A minibinder for a bacterial DUF488 domain-containing protein

The surface this binder covers is a patch of loops and helices on a bacterial DUF488 domain-containing protein, where leucines and tryptophans lie among positively charged side chains. The 87-residue binder meets it with beta strands and their connecting loops. All structures and binding effects here are computed, not measured.

Target sequence: MEVVIKRIYSNADAGDGARVLIDRLWPRGVRKEAAEIDLWLKSAAPSPELRTRWHADPAGHEPEHFAAFAAAYREELSQGEARDAVDQLVQLARNSKRLTLLYASRNETTNHAMVLRDAVLQRAAESGAELFSENLA

Starting binder: MTLKEFILKKIEEIAKRHNIPFSIEILGDNGNVYFFEKDGFEQLVVDYKADGKEYSFVYDFSDKAVYKYYDDDHILLESLDLSEFLQ

Predicted starting complex, target first:
């Protein structure tokens, strides 16, 4: 079983398994009828306020600034609806060959999806699940 | 006035406050506005073209907020409560 991240705009692959969108907004230019998305789990996405702060930072993808965003996002994922969303993702990963977390951002190396993937893997390890990640970069 | 028309009018006002070039008249020739729903989440999507480029606003009903897409990312512009429309 694997947990990976992938841009929504990349072609869907039969090997993607469960395909879950983890952005707060539906992807621009993607019609629901054409989308190959099994679940839109908006509650797993960063809060609007956190996303806005990060987006407004012109240096947001630099390591120190991204680390600050990631720490804040991990805190959100530890409580409330976001915590429940992580638990749901762990269950989807258990029930699938692969869980593919879909995101829209063009930055494939510094994005919220990589933080969420790690949170899912960590939560699964705490529950005794065997999960791993292989990025399809 | 329909709910769609009300939200569009508010988006036009918000765009002006944020210095984003947008007018409802653009949609008549170069845009599409539609309601979207999936997995219990609803949005009003405003897609339009200007100067050969594609742009989007989104009103999210659960967040009660207007967003703007910048490339494939998004940013919150303003909260928007629909209570005025409902009265």

Each step mutates the binder and is compared with the current lead, the best design up to that point.

Q: Is the K38M variant predicted to be a weaker or stronger partner for the target?

A: Stronger, and it becomes the current lead. On the binder's first strand, Lys38 lies against the target's Trp26, Lys32 and Ile37. Methionine keeps these contacts and adds Trp40. A flexible, uncharged chain probably suits this oily patch and avoids repelling Lys32.

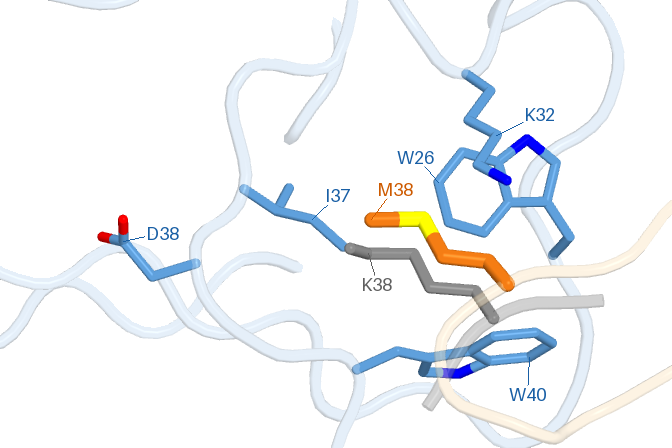
K38M beside target Trp26, Lys32, Ile37 and Trp40, with the old side chain gray, the new one orange and target residues blue. Here and below, any dashes link polar atoms that lie close in one sampled model; only those that persist from model to model count as bonds in the text.

Q: If you tried H74F, what would you anticipate for binding?

A: A predicted improvement, which is carried forward. His74, on the fifth strand, touches the target's Leu25 and hydrogen-bonds to Arg51. Phenylalanine keeps both neighbors, bonds to Arg51 through its backbone and also reaches Arg24. Its nonpolar ring plausibly fits better against leucine and the arginine stems.

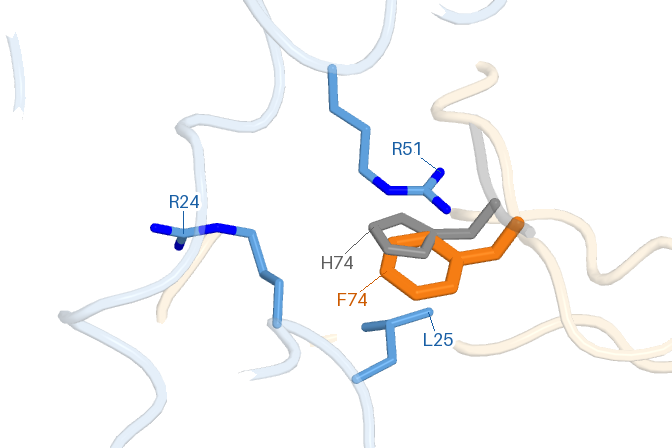
H74F with target Arg24, Leu25 and Arg51.

Q: How does I75V alter the modelled interaction?

A: It leaves it about the same, so Ile75 stays. Both side chains rest against the target's His55, suggesting that isoleucine's extra carbon contributes little.

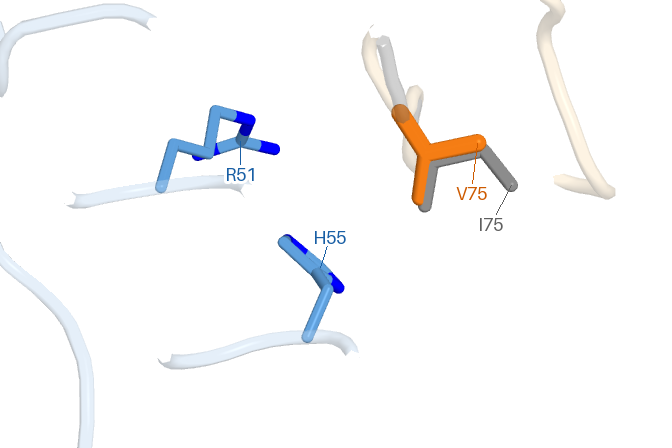
I75V with target Arg51 and His55.

Q: Would E54D be worth keeping for binding?

A: Not especially; predicted binding barely changes, and Glu54 remains. This third-strand residue hydrogen-bonds to the target's Arg28 through its backbone, which the shorter aspartate does too.

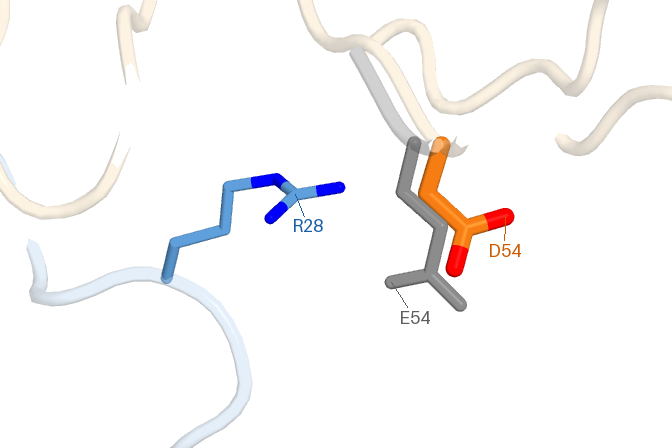
E54D with target Arg28.

Q: Which direction does predicted binding move with M38I and Y69S together?

A: Downward, so neither is kept. Isoleucine touches the target's Trp40 but loses Ile37. On the fourth strand, Tyr69 contacts the target's Leu25 and Arg28 and hydrogen-bonds to the Trp26 backbone, whereas serine only grazes Arg28. The binder's Phe36 and Glu37 also lose hold of target Lys32. Either mutation could be responsible.

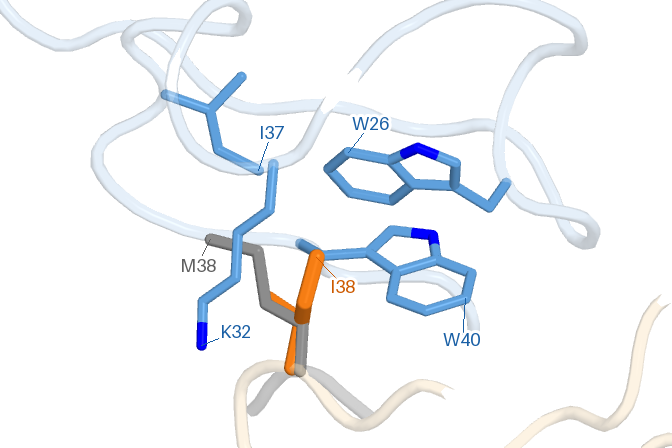
M38I with target Trp26, Lys32, Ile37 and Trp40.

Q: Does F41V make a weaker or stronger partner?

A: Stronger, the prediction says, and it joins the current lead. Valine on the second strand touches the target's Trp40 and Lys42, just as phenylalanine does, while the binder's Gln43 gains a hydrogen bond to the target's Arg24 backbone. A smaller, strand-friendly residue may let this edge settle better.

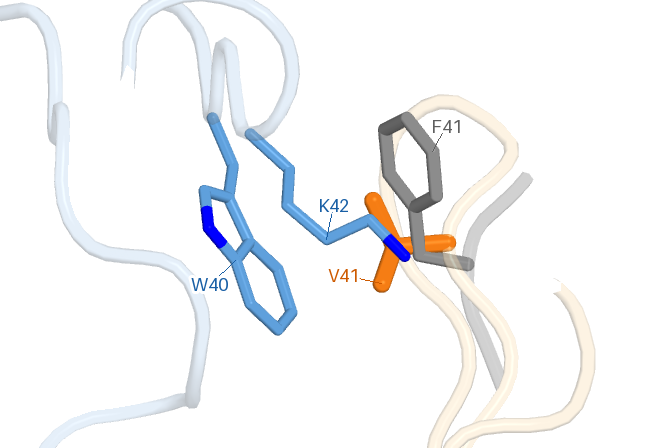
F41V with target Trp40 and Lys42.

Q: What would you expect from Y69H?

A: Essentially no change in computed binding, so Tyr69 stays. Histidine still meets the target's Leu25 and Arg28 but drops the bond to the Trp26 backbone. That bond may be dispensable, or offset by the binder's Tyr67 newly reaching target Arg24 and Pro48.

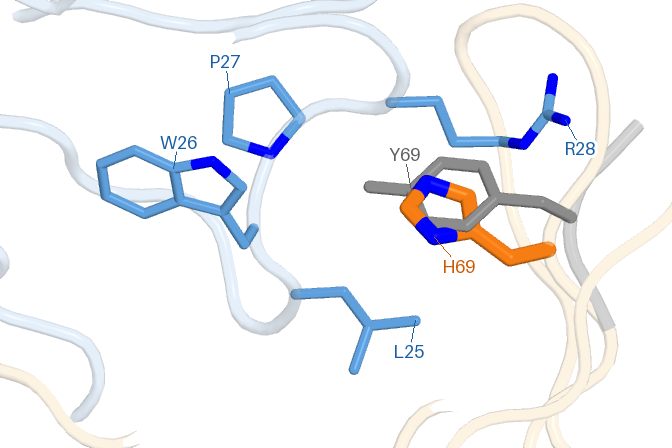
Y69H with target Leu25, Trp26, Pro27 and Arg28.

Q: What does M38Y do to the interaction?

A: It diminishes it in the model, and Met38 is retained. Tyrosine keeps methionine's contacts and even hydrogen-bonds to the target's Ile37 backbone. However, the binder's neighboring Asp39 loses close contact with target Leu39 and Trp40, so the rigid ring may be displacing that loop.

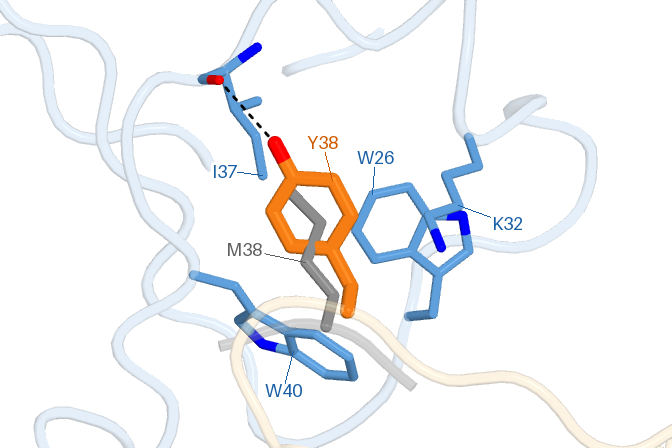
M38Y with target Trp26, Lys32, Ile37 and Trp40.

Q: Would F36I and D71G together be worth adopting?

A: Yes, predicted binding improves, and both are carried forward. On the first strand, isoleucine keeps phenylalanine's contacts with the target's Trp26 and Trp40 but gives up Lys32. In a loop, glycine loses aspartate's contact with target Arg106 while preserving the backbone bond to Arg28. The binder's Met38 now reaches target Leu39, and Gln43 bonds to the Trp26 backbone. The fit may be closer, but neither mutation can be credited alone.

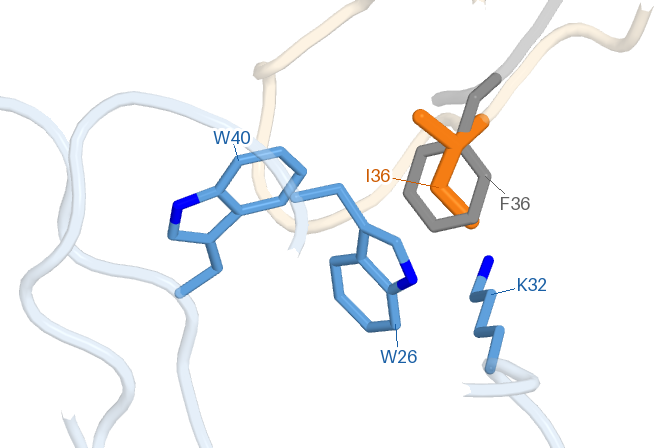
F36I with target Trp26, Lys32 and Trp40.

Q: Which way does binding go with D63K?

A: Sharply downward in the prediction, so it is discarded. From a binder loop, Asp63 forms salt bridges with the target's Arg24 and Lys42. Lysine touches Pro48 but breaks both bridges and puts positive charge beside Arg24. The binder's Asp39 also loses its bond to the target's Trp40 backbone.

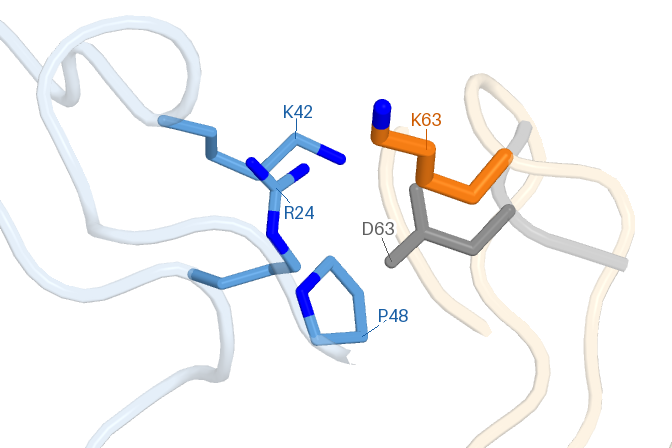
D63K with target Arg24, Lys42 and Pro48.

Q: Is the D63G variant a weaker or stronger partner?

A: Much weaker, by prediction, and Asp63 stays. Glycine makes no lasting contact, and a new salt bridge from the binder's Glu42 to the target's Lys42 does not compensate. Since glycine adds no repulsion, losing aspartate's bridges appears costly in itself.

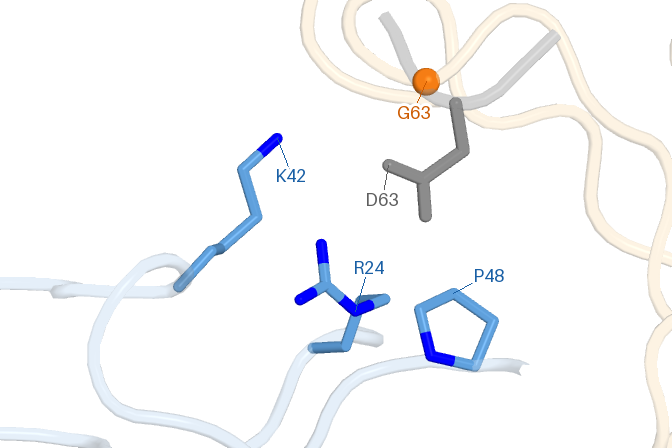
D63G with target Arg24, Lys42 and Pro48.

Q: If you tried D39A, what outcome would you anticipate?

A: A large predicted decline, leaving the current lead unchanged. Asp39, in the binder loop after the first strand, sits against the target's Leu39 and hydrogen-bonds to the Trp40 backbone. Alanine cannot make that side-chain bond and merely brushes both residues, which likely removes an anchor.

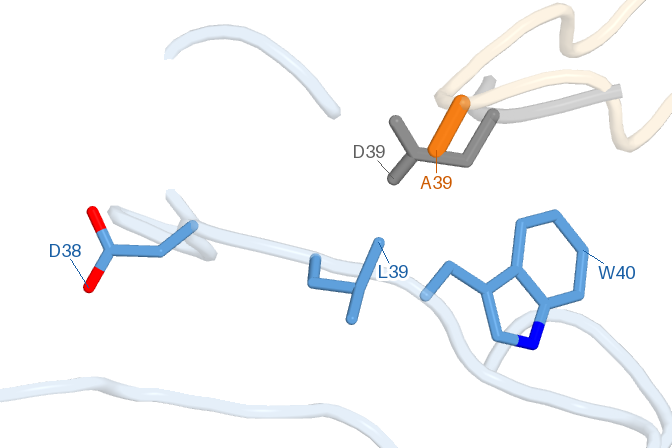
D39A with target Asp38, Leu39 and Trp40.

Q: How do Q43N and Y69W together alter the interaction?

A: They enhance it in the model, and both enter the current lead. On the second strand, asparagine keeps glutamine's bond to the target's Trp26 backbone but loses Arg24, Leu25 and Trp40. Tryptophan keeps only tyrosine's contact with Arg28. Meanwhile the binder's Asp60 reaches target Leu25, and Phe74 reaches Arg28. A broad ring against arginine may help, but the contacts do not clearly explain the gain or assign it to either mutation.

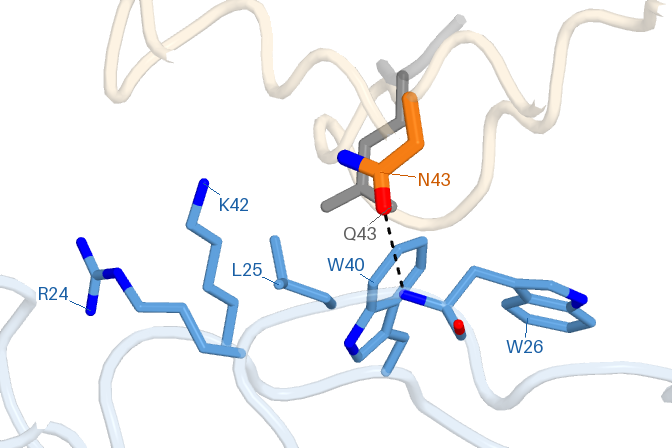
Q43N with target Arg24, Leu25, Trp26, Trp40 and Lys42.

Q: Would N43D be worth keeping?

A: No, computed binding declines, so Asn43 remains. Aspartate still bonds to the target's Trp26 backbone, but the binder's Met38 loses contact with that tryptophan. A charge may be poorly tolerated beside this nonpolar patch.

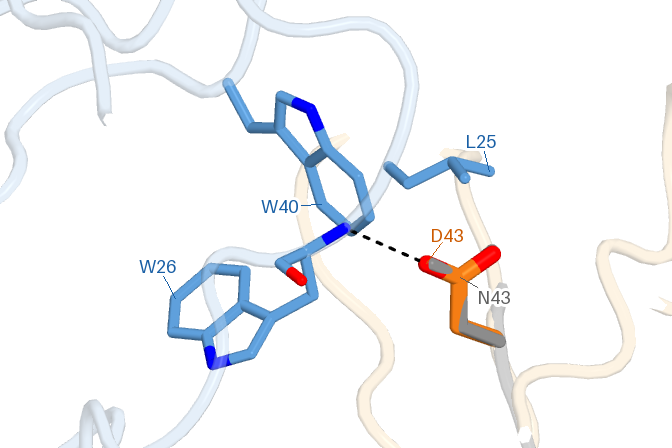
N43D with target Leu25, Trp26 and Trp40.

Q: Which direction does binding move with I36E?

A: Far downward, as modelled, and Ile36 is kept. Glutamate trades contact with the target's Trp26 for salt bridges to Arg28 and Lys32. Elsewhere, the binder's Met38 loses target Ile37, and Asp39 loses its bond to the Trp40 backbone. The new charge pairs seem to pull the binder out of position.

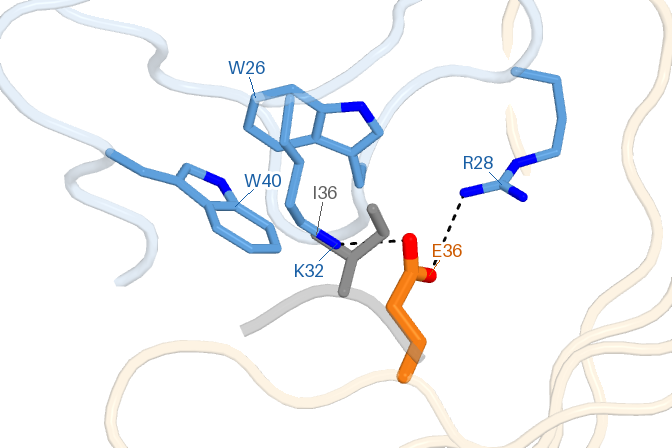
I36E with target Trp26, Arg28, Lys32 and Trp40.

Q: Does N43A give a weaker or stronger partner?

A: Weaker, the model suggests, so it is set aside. Alanine loses asparagine's bond to the target's Trp26 backbone, and the binder's Met38 and Asp39 shed contacts too. Taken with N43D, this suggests the position needs a hydrogen-bonding group without a charge.

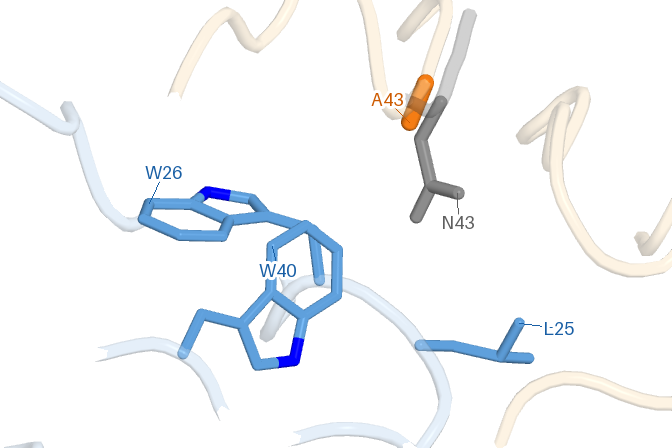
N43A with target Leu25, Trp26 and Trp40.

Q: What would you anticipate from S62E?

A: Essentially no predicted change, and Ser62 stays. This loop residue's hydrogen bond to the target's Lys42 becomes a salt bridge, but glutamate also comes near the target's Glu81. Attraction and repulsion may cancel.

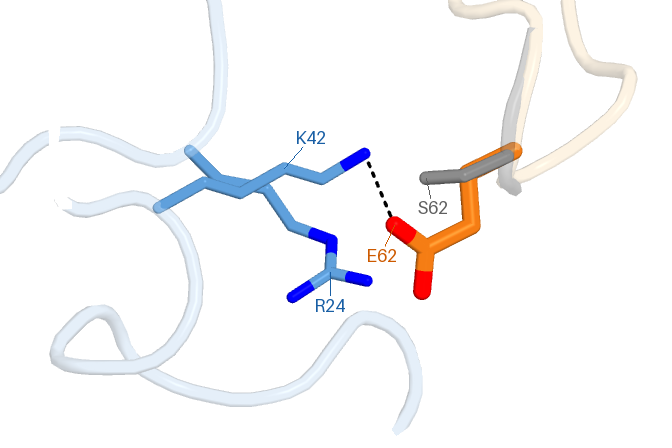
S62E with target Arg24 and Lys42.

Q: How does D63T alter the interaction?

A: It greatly diminishes it in the prediction, and Asp63 is retained. Threonine touches the target's Pro48 but cannot form salt bridges with Arg24 and Lys42. As with lysine and glycine, the missing negative charge is the likely cause.

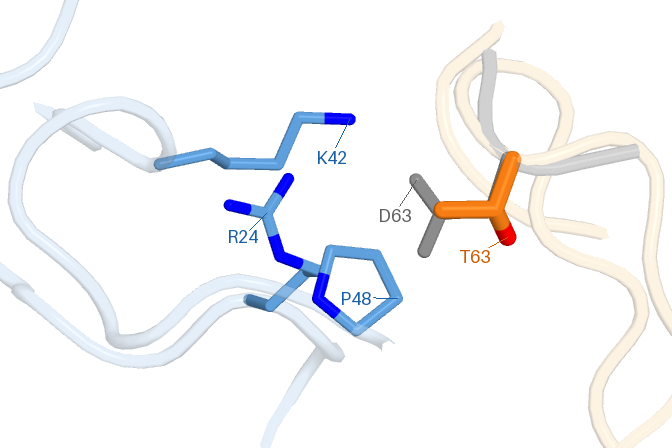
D63T with target Arg24, Lys42 and Pro48.

The best design overall carries F36I, K38M, F41V, Q43N, Y69W, D71G and H74F. It is predicted to bind far better than the start, with a confidently modelled interface.

Final binder: MTLKEFILKKIEEIAKRHNIPFSIEILGDNGNVYFIEMDGVENLVVDYKADGKEYSFVYDFSDKAVYKWYGDDFILLESLDLSEFLQ

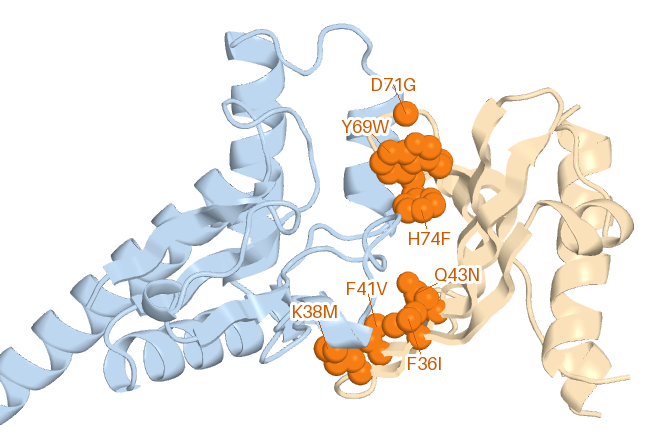
The final complex, with the target pale blue, the binder pale orange and side chains that differ from the start as orange spheres.

Q: What does this target want from a binder?

A: The predictions favor a few polar anchors among well-fitted nonpolar side chains. The anchors are the binder's Asp63, bridging target Arg24 and Lys42, its Asp39, bonding to the Trp40 backbone, and a neutral amide at 43, bonding to the Trp26 backbone. Around the target's tryptophans, they favor flexible methionine at binder position 38, valine at 41 and a hydrophobic residue at 36. Aromatic rings at 69 and 74 suit the area around target Leu25 and Arg28, while the mutations tried at 54, 62 and 75 matter little.

The predictions argue against removing either anchoring aspartate, putting tyrosine at 38, or placing an acid at 36 or 43. Even on this positively charged surface, an added salt bridge is no assurance of better predicted binding.